# Mutating a nanobody against a Dabb family protein

The target is a Dabb family protein from Actinomycetaceae.

Target sequence: MLRHVVMWKISADKLGSNAVREDVAERLSAELRALVGVVPGIIDLQAGPNCMNDEENWDFGLVVDFEDEEALRNYAVHPAHLEVVKQIRAVVSARVAVDFKF

Starting nanobody, numbered sequentially along the chain: QVQLQESGGGLVQAGGSLRLSCAKSGRGFTTLTMGWFRQAPGKEREFVAAIGRARGRTNYADSVKGRFTILRDKGMNTAYLQMNSLEPEDTAVYYCAAYMYDDDAKPFELFWGQGTQVTVSS

Every structure and binding outcome here is computed, and none is measured.

## 1. L32G/Y99F/F108Y

In the starting nanobody, Leu32 of CDR1 rests against target Asp23. In CDR3, Tyr99 touches the target's Lys14, Val20 and Val24, and Phe108 its Val24, Arg27, Leu28 and Val91. Predicted binding is much weaker, and the parent stays. The variant cannot be placed reliably on the target, so there are no new contacts to read and no single mutation to blame.

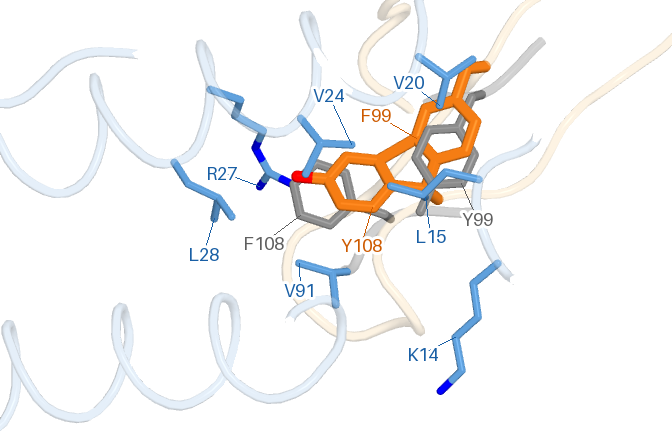
F108Y and Y99F near target Lys14, Val24 and Leu28, with old side chains gray, new ones orange and target residues blue. Only one of the repeated predictions is pictured each time, with dashes for its possible hydrogen bonds; the discussion ignores those that don't recur across predictions.

## 2. R55F/R57T/Y99L

Two CDR2 arginines change along with Tyr99. Both form salt bridges with target Glu22; Arg55 also reaches the target's Asn50 and Cys51, and Arg57 its Asn18 and Ala19. The combination is predicted to improve binding and becomes the parent.

Phe55 lies against target Glu22 and Pro49, Thr57 hydrogen-bonds to Glu22, and Leu99 only grazes the two valines. Binder Asn59 gains hydrogen bonds to the target backbone at Asn18 and Ala19. The two salt bridges appear dispensable, perhaps because exposed ion pairs gain little over contact with water.

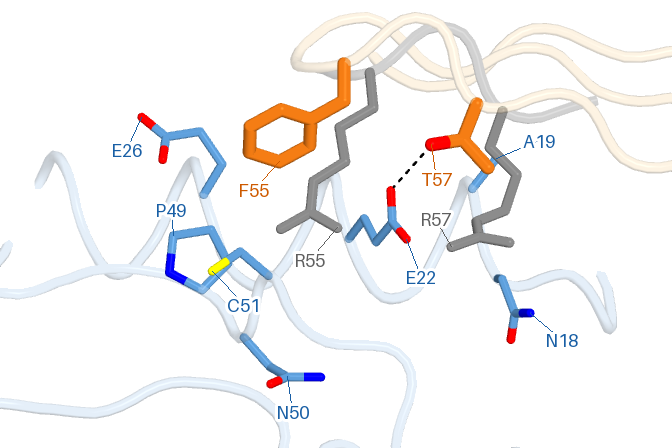
R57T and R55F beside target Ala19, Glu22 and Pro49.

## 3. F55R/L99Y/D103L

This variant reverts Phe55, which touches target Glu22 and Pro49, and the loosely engaged Leu99. It also replaces CDR3 Asp103, which has no stable partner. Predicted binding is weaker, so the parent is retained.

Tyr99 recovers its earlier contacts and the Leu103 backbone hydrogen-bonds to target Gln87. Arg55, however, only skims the surface, and binder Asn59 loses its hold on target Ser17 and Asn18. A looser CDR2 may outweigh the gains in CDR3.

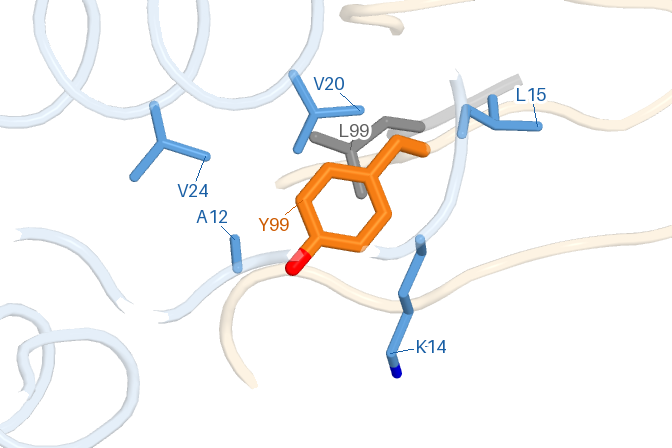
L99Y near target Lys14, Val20 and Val24.

## 4. A50K/A54H/N59M/K106N

In CDR2, Ala50 brushes target Ser17, Ala54 meets Asp23 and Glu26, and Asn59 engages Ser17 through Ala19. CDR3 Lys106 forms a salt bridge with target Glu31 and touches Gln87. The set is predicted to be very damaging and is dropped.

Lys50 pairs with target Glu22 and Asp23, but the nanobody shifts. His54 and Asn106 have no lasting contacts, and Met59 hardly any. The new salt bridges seem to come at the expense of the original fit.

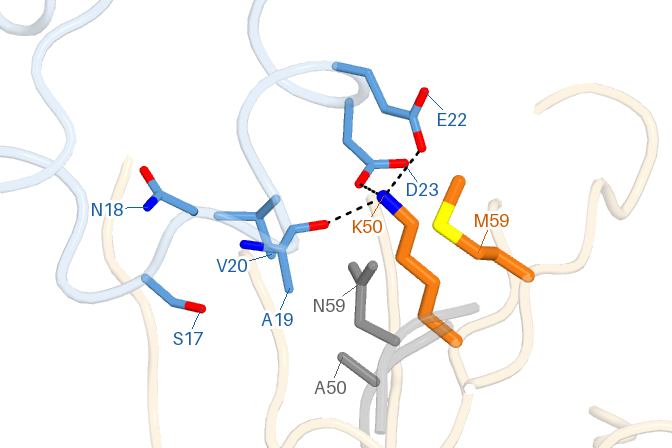
A50K and N59M beside target Ser17, Ala19, Glu22 and Asp23.

## 5. F55R/L99Y/D102G/P107E

The same two reversions now accompany changes to CDR3 Asp102, which has no regular target contact, and Pro107, which grazes target Gln87. Predicted binding is stronger, and this is the new parent.

Arg55 hydrogen-bonds to the backbone of target Asn50 and rests on Cys51, while Tyr99 again spans Lys14, Val20 and Val24. Neither Gly102 nor Glu107 engages the target consistently. Since the reversions also appear in the weaker variant 3, the accompanying CDR3 changes probably matter, possibly through loop conformation.

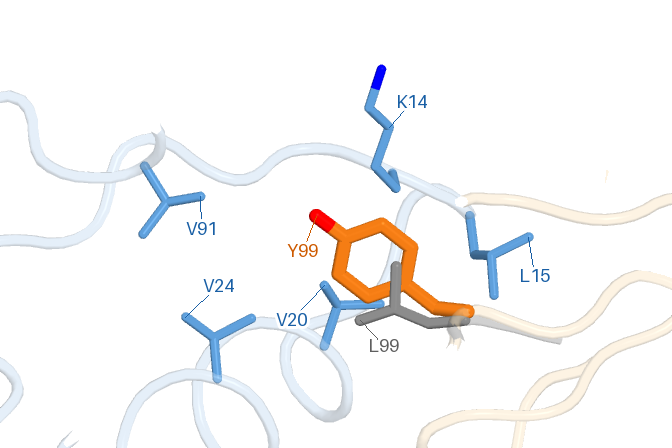
L99Y among target Lys14, Leu15, Val20 and Val24.

## 6. R55S

Arg55 reaches the target loop at Asn50 and Cys51. Shortening it to serine is predicted to impair binding severely, and arginine stays.

Ser55 hydrogen-bonds to target Glu22 but loses the loop, and binder Leu32 and Thr33 lose contacts with target Asp23. Both arginine and phenylalanine can reach the target's Pro49 to Cys51 stretch, so a large side chain here may steady the wider interface.

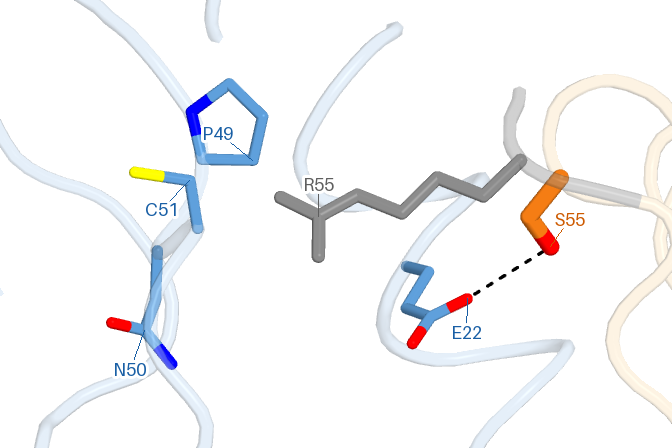
R55S near target Glu22, Asn50 and Cys51.

## 7. N59T/Y99I/F108Y

Asn59 hydrogen-bonds to target Ser17, while Tyr99 and Phe108 flank target Val24. The variant is far inferior by the score and is set aside.

Thr59 keeps the hydrogen bond. Ile99 touches target Leu15 and Val20 but gives up Lys14 and Val24, and Tyr108 loses Leu28. Poorer coverage of this largely hydrophobic patch is a plausible cause, although the mutations are not separated.

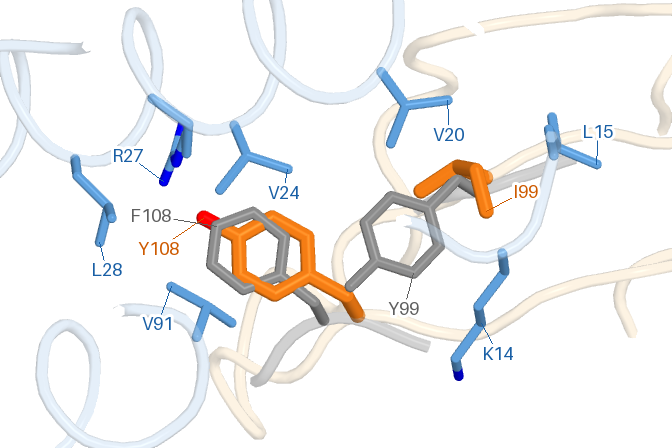
F108Y and Y99I around target Leu15, Val20, Val24 and Leu28.

## 8. L32P/N59F/Y99M/F108P

Four contacts are altered together: Leu32 with target Asp23, Asn59 with Ser17, and Tyr99 and Phe108 with the surface around Val24. Predicted binding falls sharply, leaving the parent in place. No dependable binding mode emerges. Two prolines could distort the loops, and both aromatic rings on that patch are gone.

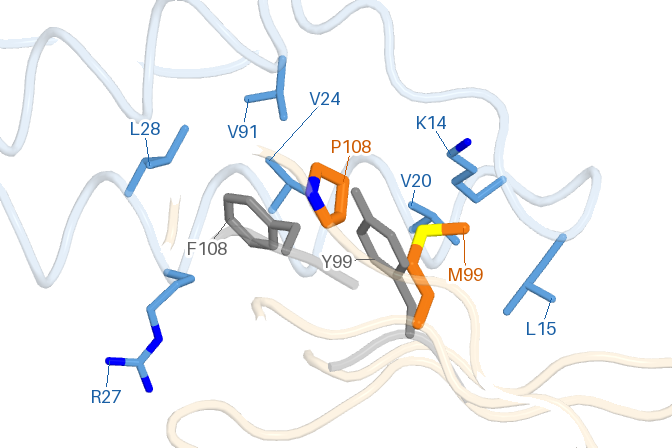
Y99M and F108P overlaid on the parent's pose, near target Val20, Val24 and Leu28.

## 9. A54P/R55S/L110E

Ala54 makes a backbone hydrogen bond to target Asp23, Arg55 holds the Asn50 loop, and CDR3 Leu110 touches target Leu15. These mutations are predicted to be highly damaging and are not kept.

The complex is too uncertain to interpret. R55S is already costly alone; in addition, proline has no backbone NH to donate, and glutamate is a poor partner for leucine.

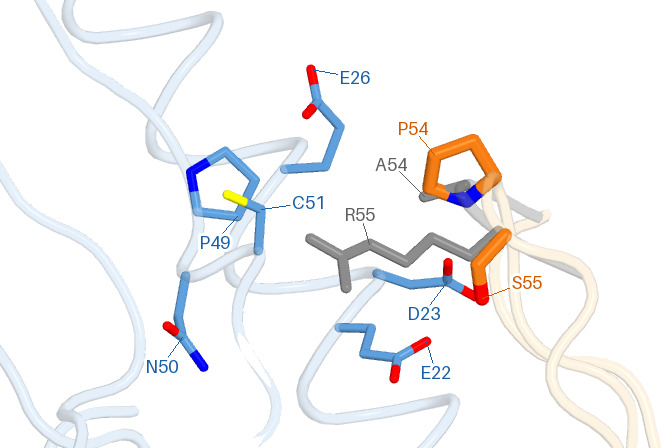
R55S and A54P superimposed on the parent's pose, by target Glu22, Asp23 and Asn50.

## 10. L32Q/A54M/Y99K

Leu32 and Ala54 both meet target Asp23, and Tyr99 lies across Lys14, Val20 and Val24. Predicted binding is far weaker, so the parent continues. The model finds no convincing placement. A lysine beside two valines and another lysine looks unfavorable, but either of the other mutations could contribute.

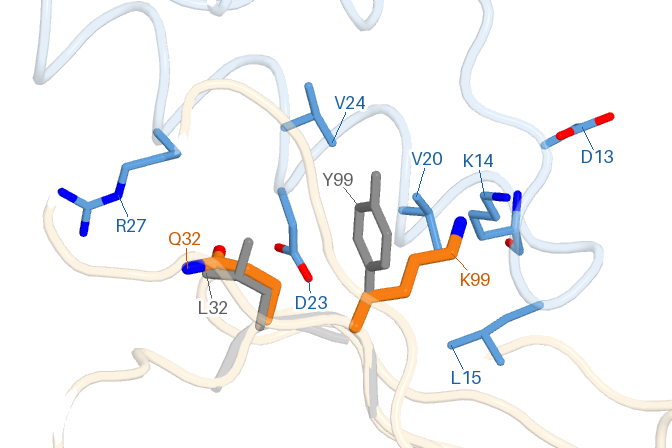
Y99K and L32Q laid onto the parent's pose, near target Lys14, Val20 and Asp23.

## 11. T57S/N59L/F108M

Thr57 touches target Ala19 and hydrogen-bonds to Glu22, Asn59 bonds to Ser17, and Phe108 covers the patch around Leu28. Together the mutations are predicted to impair binding greatly, and they are discarded.

Again the docking is unresolved. Leucine cannot make a side-chain hydrogen bond, and flexible methionine may replace a flat ring poorly, though neither explanation is tested alone.

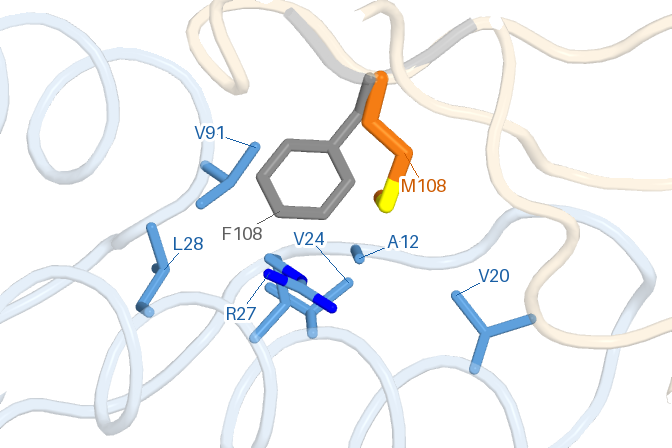
F108M placed on the parent's pose, among target Val24, Arg27, Leu28 and Val91.

## 12. T31V

Binder Thr31 sits in CDR1 without a persistent target contact. Replacing its hydroxyl with a methyl group is predicted to be advantageous, and the variant becomes the parent.

Val31 does not engage the target either. Elsewhere, binder Tyr101 gains a hydrogen bond to target Glu31, while Asn59 loses one to Ser17. The contacts do not clearly explain the gain; an effect on the shape of CDR1 is possible.

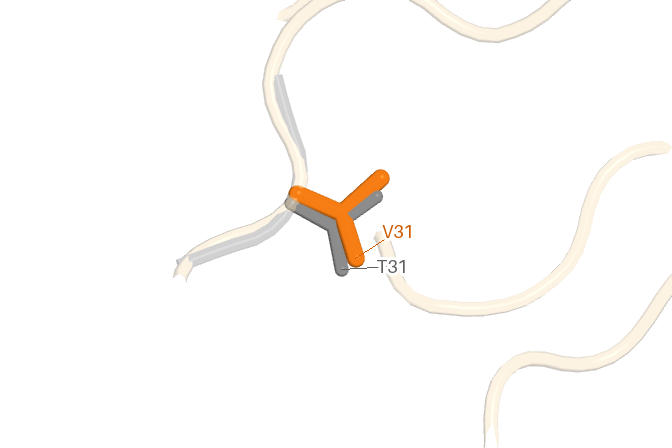
T31V, with no target residue close enough to draw.

## 13. L32M/A54R/A97I

Leu32 touches target Asp23, Ala54 meets Asp23 and Glu26, and Ala97, at the base of CDR3, brushes Leu15. The variant scores far below the parent and is rejected.

Yet each new residue adds contacts: Met32 reaches target Val24, Arg54 forms a salt bridge with Glu26, and Ile97 presses against Leu15. Framework Phe47 loses its own contact with Leu15, which hints at crowding, but the contacts hardly account for so large a drop.

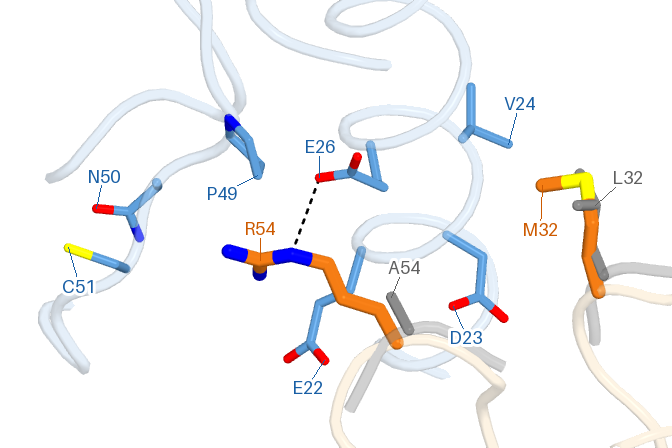
A54R and L32M near target Asp23, Val24, Glu26 and Pro49.

## 14. G52M

Gly52 in CDR2 makes only glancing contact with target Ala19 and Asp23. With methionine here, predicted binding is much weaker, and glycine is kept.

Met52 lies against target Ala19, Glu22 and Asp23, so the loss comes despite added contact. CDR2 probably needs to approach this helix closely, and a side chain may crowd it or shield the carboxylates from water.

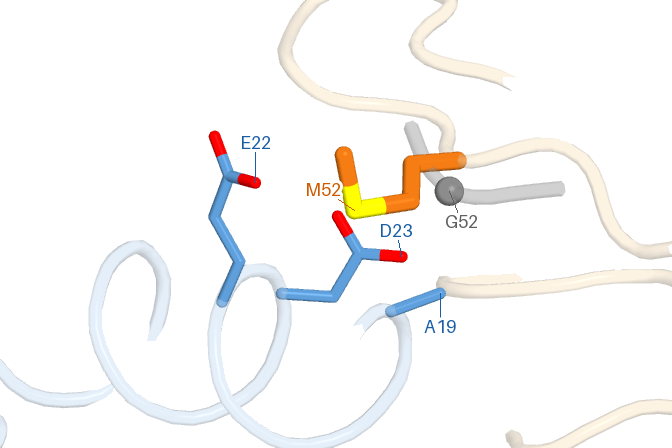
G52M against target Ala19, Glu22 and Asp23.

## 15. A97V/A98I/F108Y

Ala97 and Ala98 of CDR3 lie at the fringe of target Leu15, and Phe108 contacts Val24, Arg27, Leu28 and Val91. The trio is predicted to be strongly damaging and goes no further.

Val97 gains contact with Leu15, but Ile98 adds little. Tyr108 retains only Val24 and Val91, and binder Tyr101 loses contacts with target Glu31 and Gln87. The added bulk may displace CDR3. All three variants carrying F108Y fare badly, though it never appears alone.

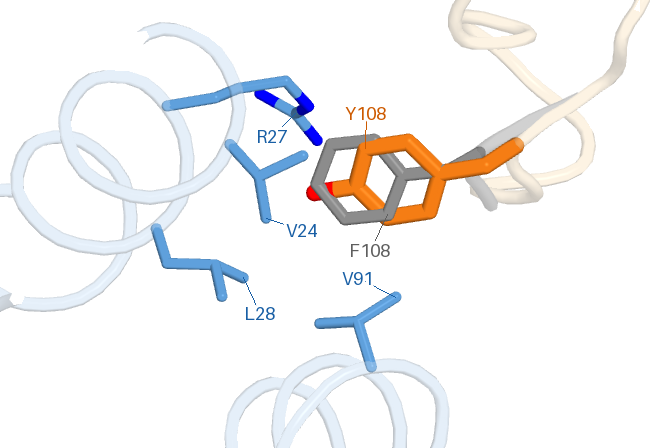
F108Y beside target Val24, Arg27, Leu28 and Val91.

## 16. L32I

Leu32, which rests on target Asp23, is exchanged for its isomer. Even this is predicted to impair binding heavily, so leucine remains.

Ile32 still touches Asp23, but neighboring binder Thr33 loses its backbone hydrogen bond to that residue. Branching at the beta carbon may shift the CDR1 backbone enough to spoil the geometry.

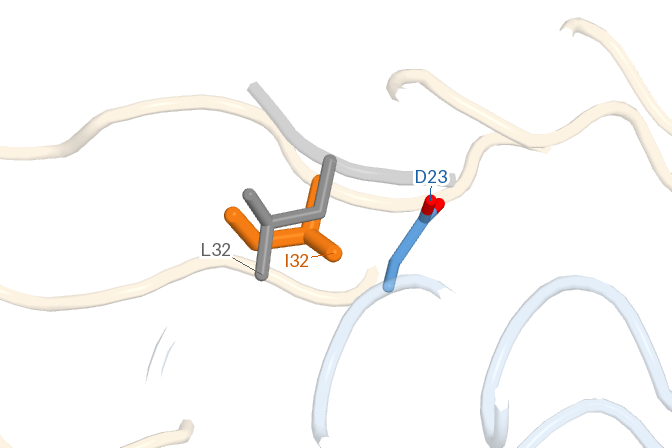
L32I next to target Asp23.

## 17. Y101T/K106L/L110Y

In CDR3, Tyr101 lies on target Arg27 and hydrogen-bonds to Glu31 and Gln87. Lys106 pairs with Glu31, and Leu110 touches target Lys14 and Leu15. Predicted binding is far weaker, and the parent holds.

Thr101 keeps only Arg27. Leu106 contacts target Arg27, Leu28, Glu31 and Gln87, and Tyr110 hydrogen-bonds to Asp13. These gains apparently fail to compensate for leaving Glu31 without either of its polar partners.

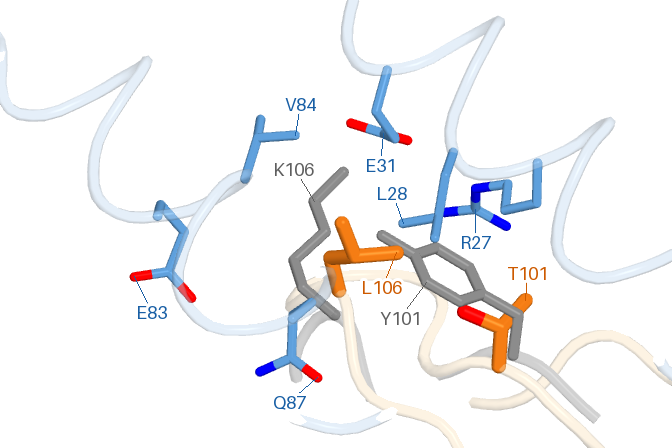
K106L and Y101T near target Arg27, Leu28, Glu31 and Gln87.

## 18. G52K

Gly52, just within reach of target Ala19 and Asp23, now becomes lysine. The mutation is predicted to be severely damaging and is not adopted.

No trustworthy complex results, despite the nearby acidic residues. Taken with G52M, this suggests that the position lacks room for a long side chain, charged or not.

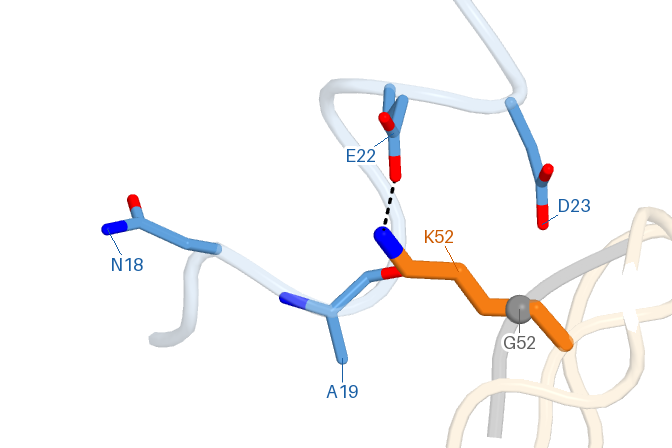
G52K near target Ala19, Glu22 and Asp23.

## The final design

The best design overall is variant 12, which differs from the start by T31V/R57T/D102G/P107E. Its predicted binding is much stronger than the starting nanobody's, and its interface is modelled with confidence.

Final sequence: QVQLQESGGGLVQAGGSLRLSCAKSGRGFTVLTMGWFRQAPGKEREFVAAIGRARGTTNYADSVKGRFTILRDKGMNTAYLQMNSLEPEDTAVYYCAAYMYGDDAKEFELFWGQGTQVTVSS

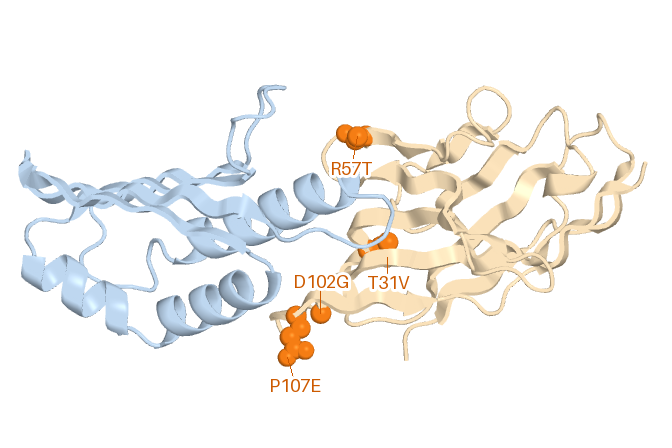
The final complex, with the target pale blue, the binder pale orange and side chains that differ from the start as orange spheres.

## What this target wants

The predictions favor a close fit along the target helix from Ala19 to Glu31. Target Asp23 is central, hydrogen-bonding to binder Thr33 and to the backbone at Arg53 and Ala54. Around it, the clearest preferences are leucine at binder position 32, glycine at 52 and a long side chain at 55, where arginine reaches the target's Asn50 loop. Threonine at 57 serves target Glu22 without a salt bridge.

On the hydrophobic patch, the favored design uses Phe108 against target Val24, Leu28 and Val91, and Tyr99 against Val20 and Val24, although leucine at 99 appears in one improved variant. Binder Phe37, Phe47, Ala50 and Leu110 surround target Leu15 with nonpolar side chains, while Tyr101 and Lys106 supply polar partners for target Glu31. These preferences rest on contacts and combined mutations, so they are less certain.

The predictions argue against long side chains at 52, serine at 55 and isoleucine at 32, and more tentatively against tyrosine at 108 or added bulk at 50, 54 and 97. Extra contacts and salt bridges are no guarantee of a gain. Three of the four retained mutations make no steady target contact, so loop positions beside the interface are also worth exploring.